# A minibinder for a Panacea domain protein

The target is a Panacea domain-containing protein from Bacillaceae.

Target sequence: MARALDVARYMIHLNNLGNAPRTGLTNLKIQKLLYYTFGMHRVMYGENLFNESISAWKYGPVVKEVYDAFKKYGYSNIEDDYWYEDYNITENEENAIVNTWKQLGQLPANILVEMTHNETPWLDAWRNDYNKVIEPRVIEEYFRQNYVATV

Starting minibinder: GSGDFYDPERLYKVVVKEAGKLVDRLKEQIANGEDVSDVLEEAREQYEDYEVIAEMMKEDPKFSKIAAELVPILEELVKLLRKLEGEEEQ

Predicted starting complex, target first:
């Protein structure tokens, strides 16, 4: 089981490899990609990618611990270099990250935000006045129903 | 089963829809005499991102129809942005 920050660092590593999406990589975009990778990993392997909570914020799902690590960049692209760090990422975790990165990594952050705003996991948590946490099983059920068409 | 979950054609259609909404929003704000200075920078960033996506679509013949839908929207968007930036510079 990974730490959410290690997953984010792996995505930054992919961004630095020269096959990076030309639309850049911001804190906001990392948050959306973390959410989609989490859902994909649940569907693929039946396990949480990380144990940190995912919460419904105004601009979509957020992992607060990762948001705080990168908030120094504001709205700018993340420019950290993680080429030499130990990511502590298993093969299954890597598969989920790389698959999500290949398919969604080129999309602008505002497109990813709009996608989450139209999906029940974020919507239901956002409308809950008492608890903004998006439960892992809710994410998995939505992904199975809406993103796993033919397996 | 561990293959692609997302349909690229469906995702690109979301981009076309959102680009069109941005054009419509800017036209409406201009027509209503609203101040667009707060949204201008965001709109320019979105335009630049959409242009990158349009170039990616053009590199794959599979998406040529979607690219053909997006290109005129981006042409209109850039015209609006240039007009608004000319007004802002004065």

Every structure and binding outcome here is computed, and none has been measured.

## Binder helices 1 and 2

Step 1 makes L11I, Y12R and M56A, and predicted affinity is essentially unchanged. Ile11 keeps leucine's contacts with target Leu107 and Met115 but loses Leu104. Arg12 gives up a glancing contact with target Gln106, which the short Ala56 now only brushes. A new salt bridge from binder Arg10 to target Glu119 may help offset these losses. The starting design remains the parent.

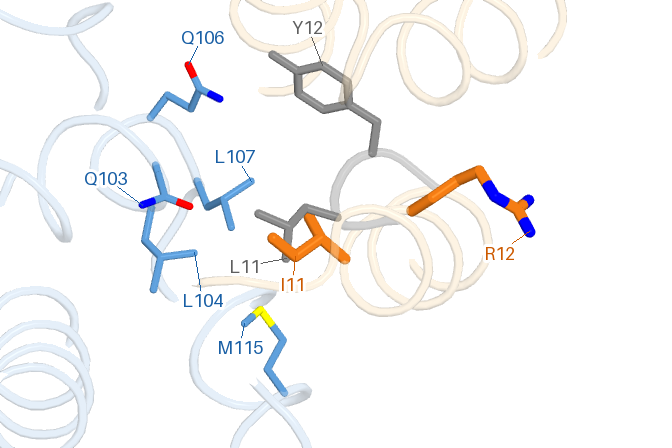
L11I and Y12R near target Leu104, Gln106, Leu107 and Met115, with old side chains gray, new ones orange and target residues blue. Here and below, any dashes link polar atoms that lie close in one sampled model; only those that persist from model to model count as bonds in the text.

Step 2 combines G3H, V52Q and E55Y, which are predicted to impair binding severely. In the parent, Gly3 has no stable contact, Val52 rests against target Arg22 and Thr23, and Glu55 grazes Arg22. Losing valine's nonpolar surface or a negative charge near arginine could matter, but the variant cannot be placed reliably, so the cause stays open.

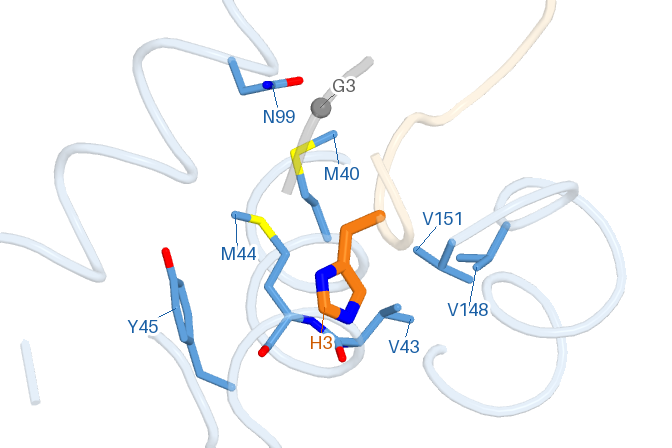
G3H laid onto the parent's pose, near target Met40, Val43 and Met44.

## The binder's N-terminal loop

With F5L and V14W in step 3, predicted affinity increases. Phe5 lay against target Met40, Val43, Met44, Tyr147 and Val148. The binder shifts, and the smaller Leu5 settles among Tyr36, Met40, Thr100, Gln103, Leu104 and Phe143, keeping the backbone hydrogen bond to Gln103. Where Val14 only skimmed target Ile111, the broad Trp14 ring lies against Glu114. Either a better leucine fit or more buried surface could explain the gain. This becomes the parent.

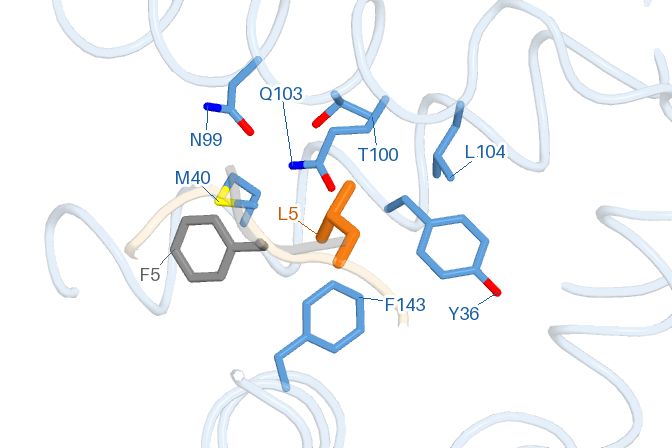
F5L among target Tyr36, Met40, Thr100, Gln103, Leu104 and Phe143.

Step 4 introduces L5N and E59K, and predicted binding is much weaker. No dependable pose emerges. Asparagine puts a polar amide where Leu5 filled a largely hydrophobic site, while lysine reverses the charge that paired binder Glu59 with target Arg22. Both are plausible costs, and the parent stays.

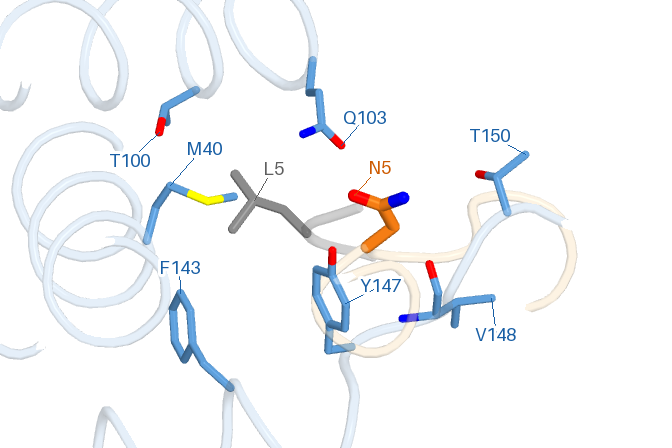
L5N overlaid on the parent's pose, near target Met40, Gln103 and Phe143.

G1W and G3Y, in step 5, are expected to reduce affinity. Gly1 hardly reached target Thr150, whereas Trp1 contacts Val151. Tyr3 retains glycine's backbone hydrogen bond to target Gln103 and adds packing on Met40, Val43 and Val148. The added contacts do not explain the decline, though the loop may need glycine's backbone freedom. Neither mutation is kept.

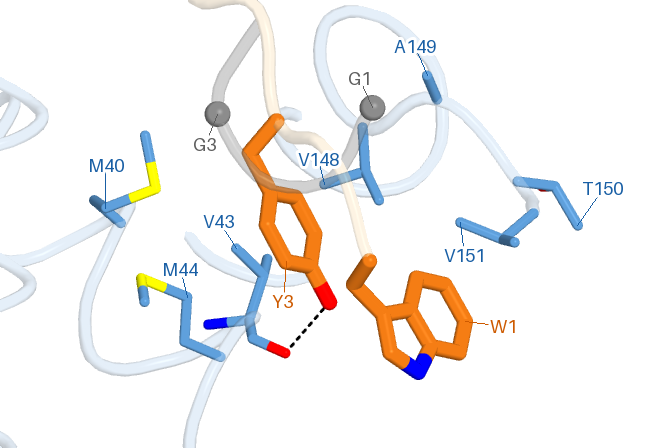
G3Y and G1W beside target Met40, Val43, Val148 and Val151.

Step 6 pairs G1W with L5H, and the pair is predicted to destabilize the complex greatly. The binder's position becomes uncertain. Histidine, like asparagine, is more polar than leucine and may sit poorly among target Met40, Leu104 and Phe143. Trp1, replacing a glycine with almost no contact, could also contribute. The parent is unchanged.

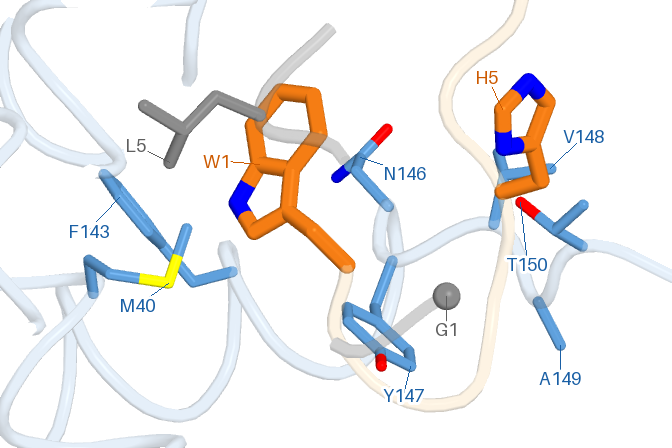
L5H and G1W laid onto the parent's pose, near target Met40, Phe143 and Thr150.

## Helix 1 and the loop leading into it

Step 7 makes R10K and K21M, and predicted binding is stronger. Neither position contacts the target consistently, before or after. Binder Met56 gains packing against target Arg22, but that distant change offers no clear explanation. Both mutations carry forward.

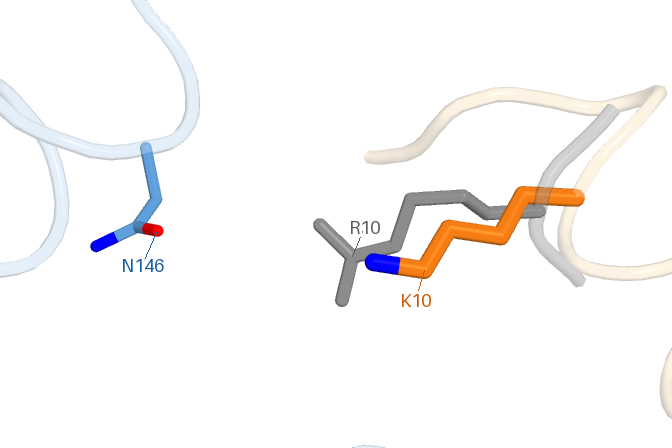
R10K near target Asn146.

After Y6I, Q46V and M57V in step 8, predicted affinity decreases sharply. Tyr6 had covered target Leu104, Leu107 and Met115, while Gln46 and Met57 had no lasting contacts. The variant has no reliable pose to inspect. Valine is a poor helix former, so the substitutions in helix 2 may matter alongside the lost ring. The parent stays.

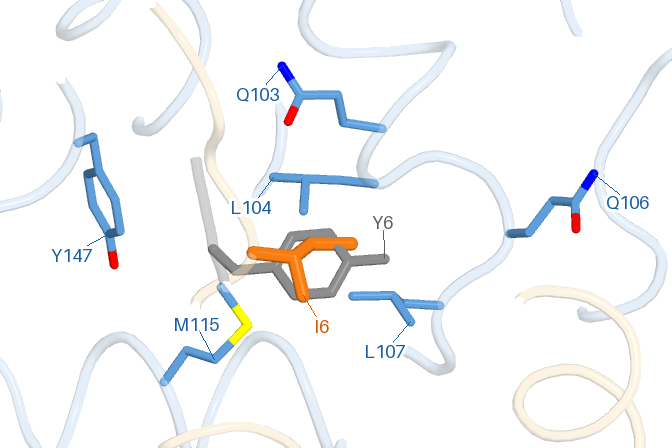
Y6I near target Leu104, Leu107 and Met115.

Step 9 tries G3Y with L11W, a combination predicted to impair binding heavily. Tyr3 keeps the backbone hydrogen bond to target Gln103 and adds Met40, Val43, Met44 and Val148. Trp11 extends leucine's Ile111 contact to Glu114 and Met115. However, binder Val52 leaves target Pro108, and binder Met56 leaves Arg22 and Leu107. The added bulk may lever helix 2 away, and the variant is dropped.

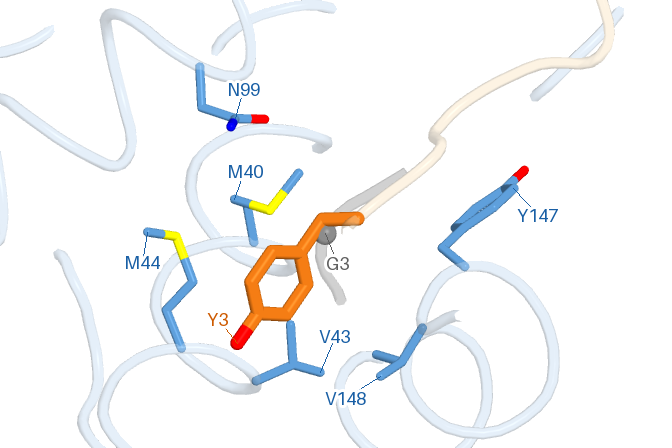
G3Y against target Met40, Val43, Met44 and Val148.

In step 10, Y6I and I30V are expected to reduce affinity substantially. Ile6 keeps tyrosine's contact with target Leu104, trades Leu107 and Met115 for Met40 and Gln103, and hydrogen-bonds to Gln103 through its backbone. Position 30 remains off the interface. Binder Leu11 loses target Ile111, and binder Glu18 comes close to target Glu114, where like charges may repel. The parent is retained.

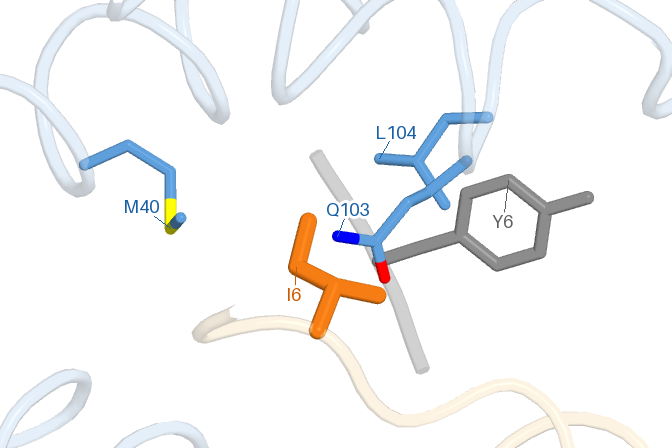
Y6I near target Met40, Gln103 and Leu104, with the old binder laid onto the new pose.

Step 11 combines Y6I, E18L and L22M, and predicted affinity increases greatly. The pose shifts. Ile6 again exchanges target Leu107 and Met115 for Met40 and Gln103, including the backbone hydrogen bond, and also reaches Tyr147. Glu18 had no stable contact, but Leu18 packs against target Met115 and Asn118. Position 22 still makes none. Binder Asp7 gains a backbone hydrogen bond with target Tyr147, while Leu5 moves toward Met44.

Ile6 also appears in steps 8 and 10, so its value seems to depend on context. Leu18 may provide that context by covering Met115 and removing a charge near Glu114, although no variant isolates it. All three mutations enter the parent.

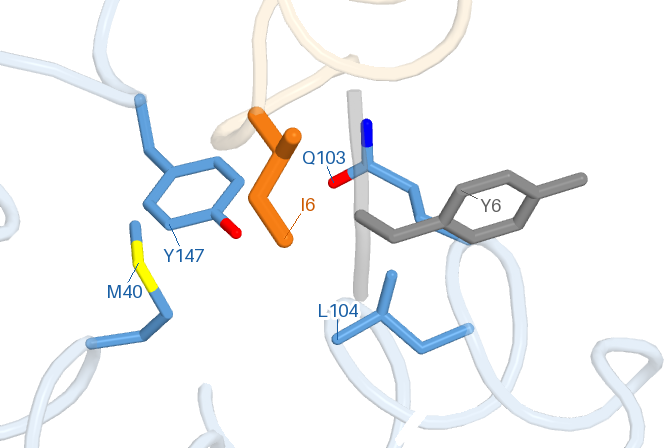
Y6I against target Met40, Gln103, Leu104 and Tyr147, with the old binder laid onto the new pose.

D4L and L5N, in step 12, are predicted to destabilize the complex severely. The parent's Asp4 leans on target Gln103 and its Leu5 on Met40 and Met44, but the variant finds no trustworthy placement. Every polar replacement at position 5 has fared badly, suggesting a need for a hydrophobic side chain, though each came with another mutation. The parent stays.

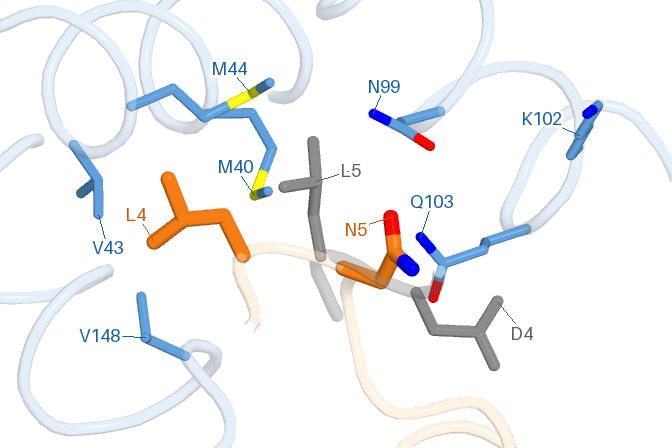
L5N and D4L near target Met40, Met44 and Gln103.

Step 13 makes K10L and R25Y, and predicted binding is weaker. Lys10 now lies along target Tyr147 and hydrogen-bonds to the Val148 backbone. Leucine preserves the packing but has no amino group to donate that bond. Tyr25 loses arginine's fleeting contact with target Glu114, and binder Val15 slips off Ile111. The lost polar interactions may account for the decline, and neither mutation is kept.

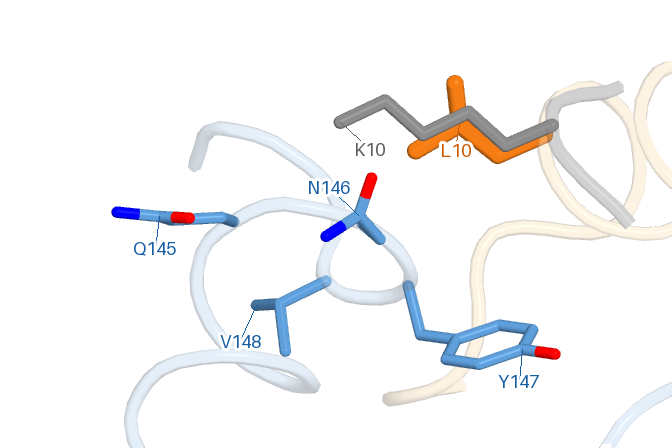
K10L beside target Tyr147 and Val148.

## Helix 2 around target Pro108 and Ile111

A19G, E45Q and Y50F, in step 14, are expected to enhance affinity. Position 19 stays out of contact, and Gln45 just reaches target Asn110, which glutamate did not. Phe50 packs on target Ile111 as tyrosine did, so the hydroxyl appears dispensable against this nonpolar residue. Binder Trp14 gains target Tyr147, and binder Met22 gains Ile111 and Glu114. Closer seating of helix 1 may be the benefit, though no single mutation can be credited. This becomes the parent.

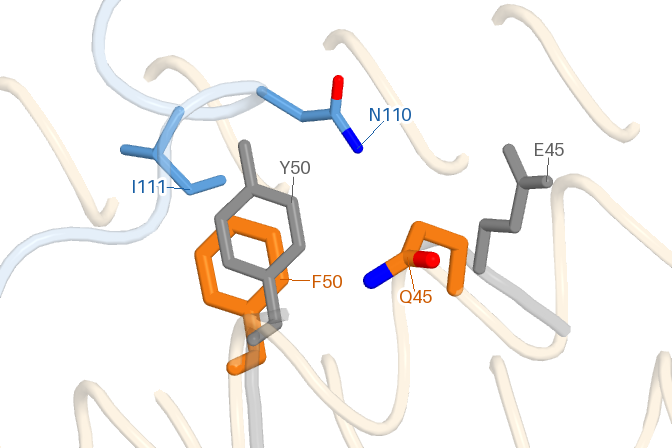
Y50F and E45Q near target Asn110 and Ile111.

With I53V and L80F in step 15, predicted affinity decreases steeply. Ile53 spanned target Pro108 and Ile111, whereas the shorter valine contacts Leu107 and Pro108. Position 80, in helix 3, touches the target in neither design. The pose shifts: binder Leu5 leaves target Met44, and Ile6 loses Met40 and its backbone hydrogen bond to Gln103. Trimming the interface or altering the binder's own packing could each be responsible. The parent stays.

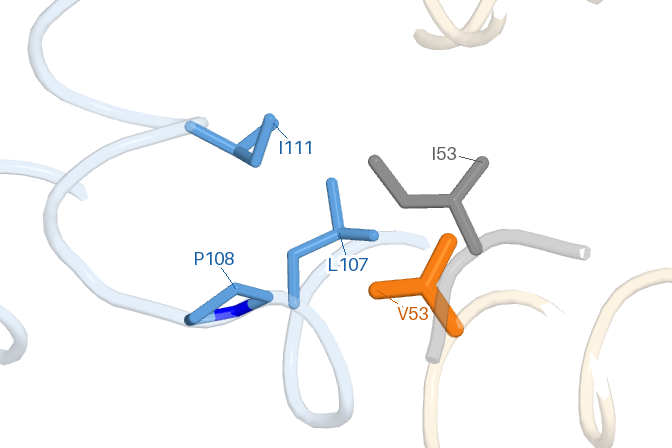
I53V near target Leu107, Pro108 and Ile111.

## The interface as a whole

The best design comes from step 14 and carries the mutations of steps 3, 7, 11 and 14. Its interface is confidently modelled, and its predicted binding is far stronger than the starting design's.

Final sequence: GSGDLIDPEKLYKWVVKLGGMMVDRLKEQIANGEDVSDVLEEARQQYEDFEVIAEMMKEDPKFSKIAAELVPILEELVKLLRKLEGEEEQ

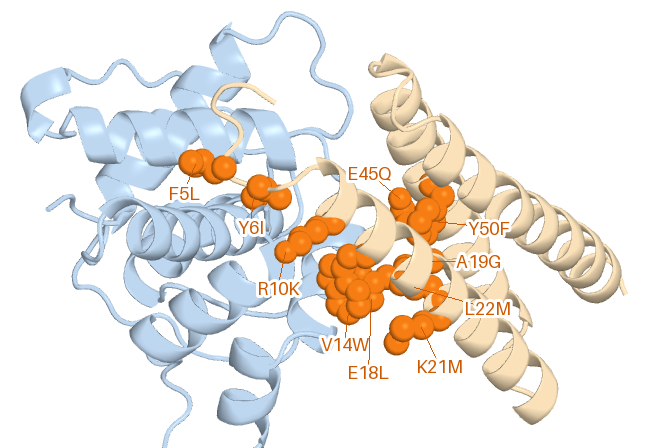
The final complex, with the target pale blue, the binder pale orange and side chains that differ from the start as orange spheres.

The predictions favor an aliphatic anchor in the binder's loop. Leu5 and Ile6 together cover target Met40, Met44, Leu104 and Tyr147, and their backbones hydrogen-bond to Gln103. Beside them, the backbone of binder Asp7 pairs with target Tyr147, and Lys10 supplies a donor for the Val148 backbone.

On helix 1, they favor nonpolar side chains at 11, 15, 18 and 22, lying along target Leu104, Ile111, Glu114 and Met115. Binder Trp14 adds a large ring with hydrogen bonds to target Glu119 and Tyr147, and binder Arg25 offers a positive charge to Glu114. On helix 2, hydrophobic Phe50, Val52, Ile53 and Met56 cover the target's surface from Gln106 to Ile111.

Because mutations came in groups, the cautions are inferences. The predictions argue against polar residues at binder position 5, aromatic bulk at 1, 3 or 11, a shorter side chain at 53, and negative charge facing target Glu114. They favor Ile6 only in the company of Leu18 and Met22.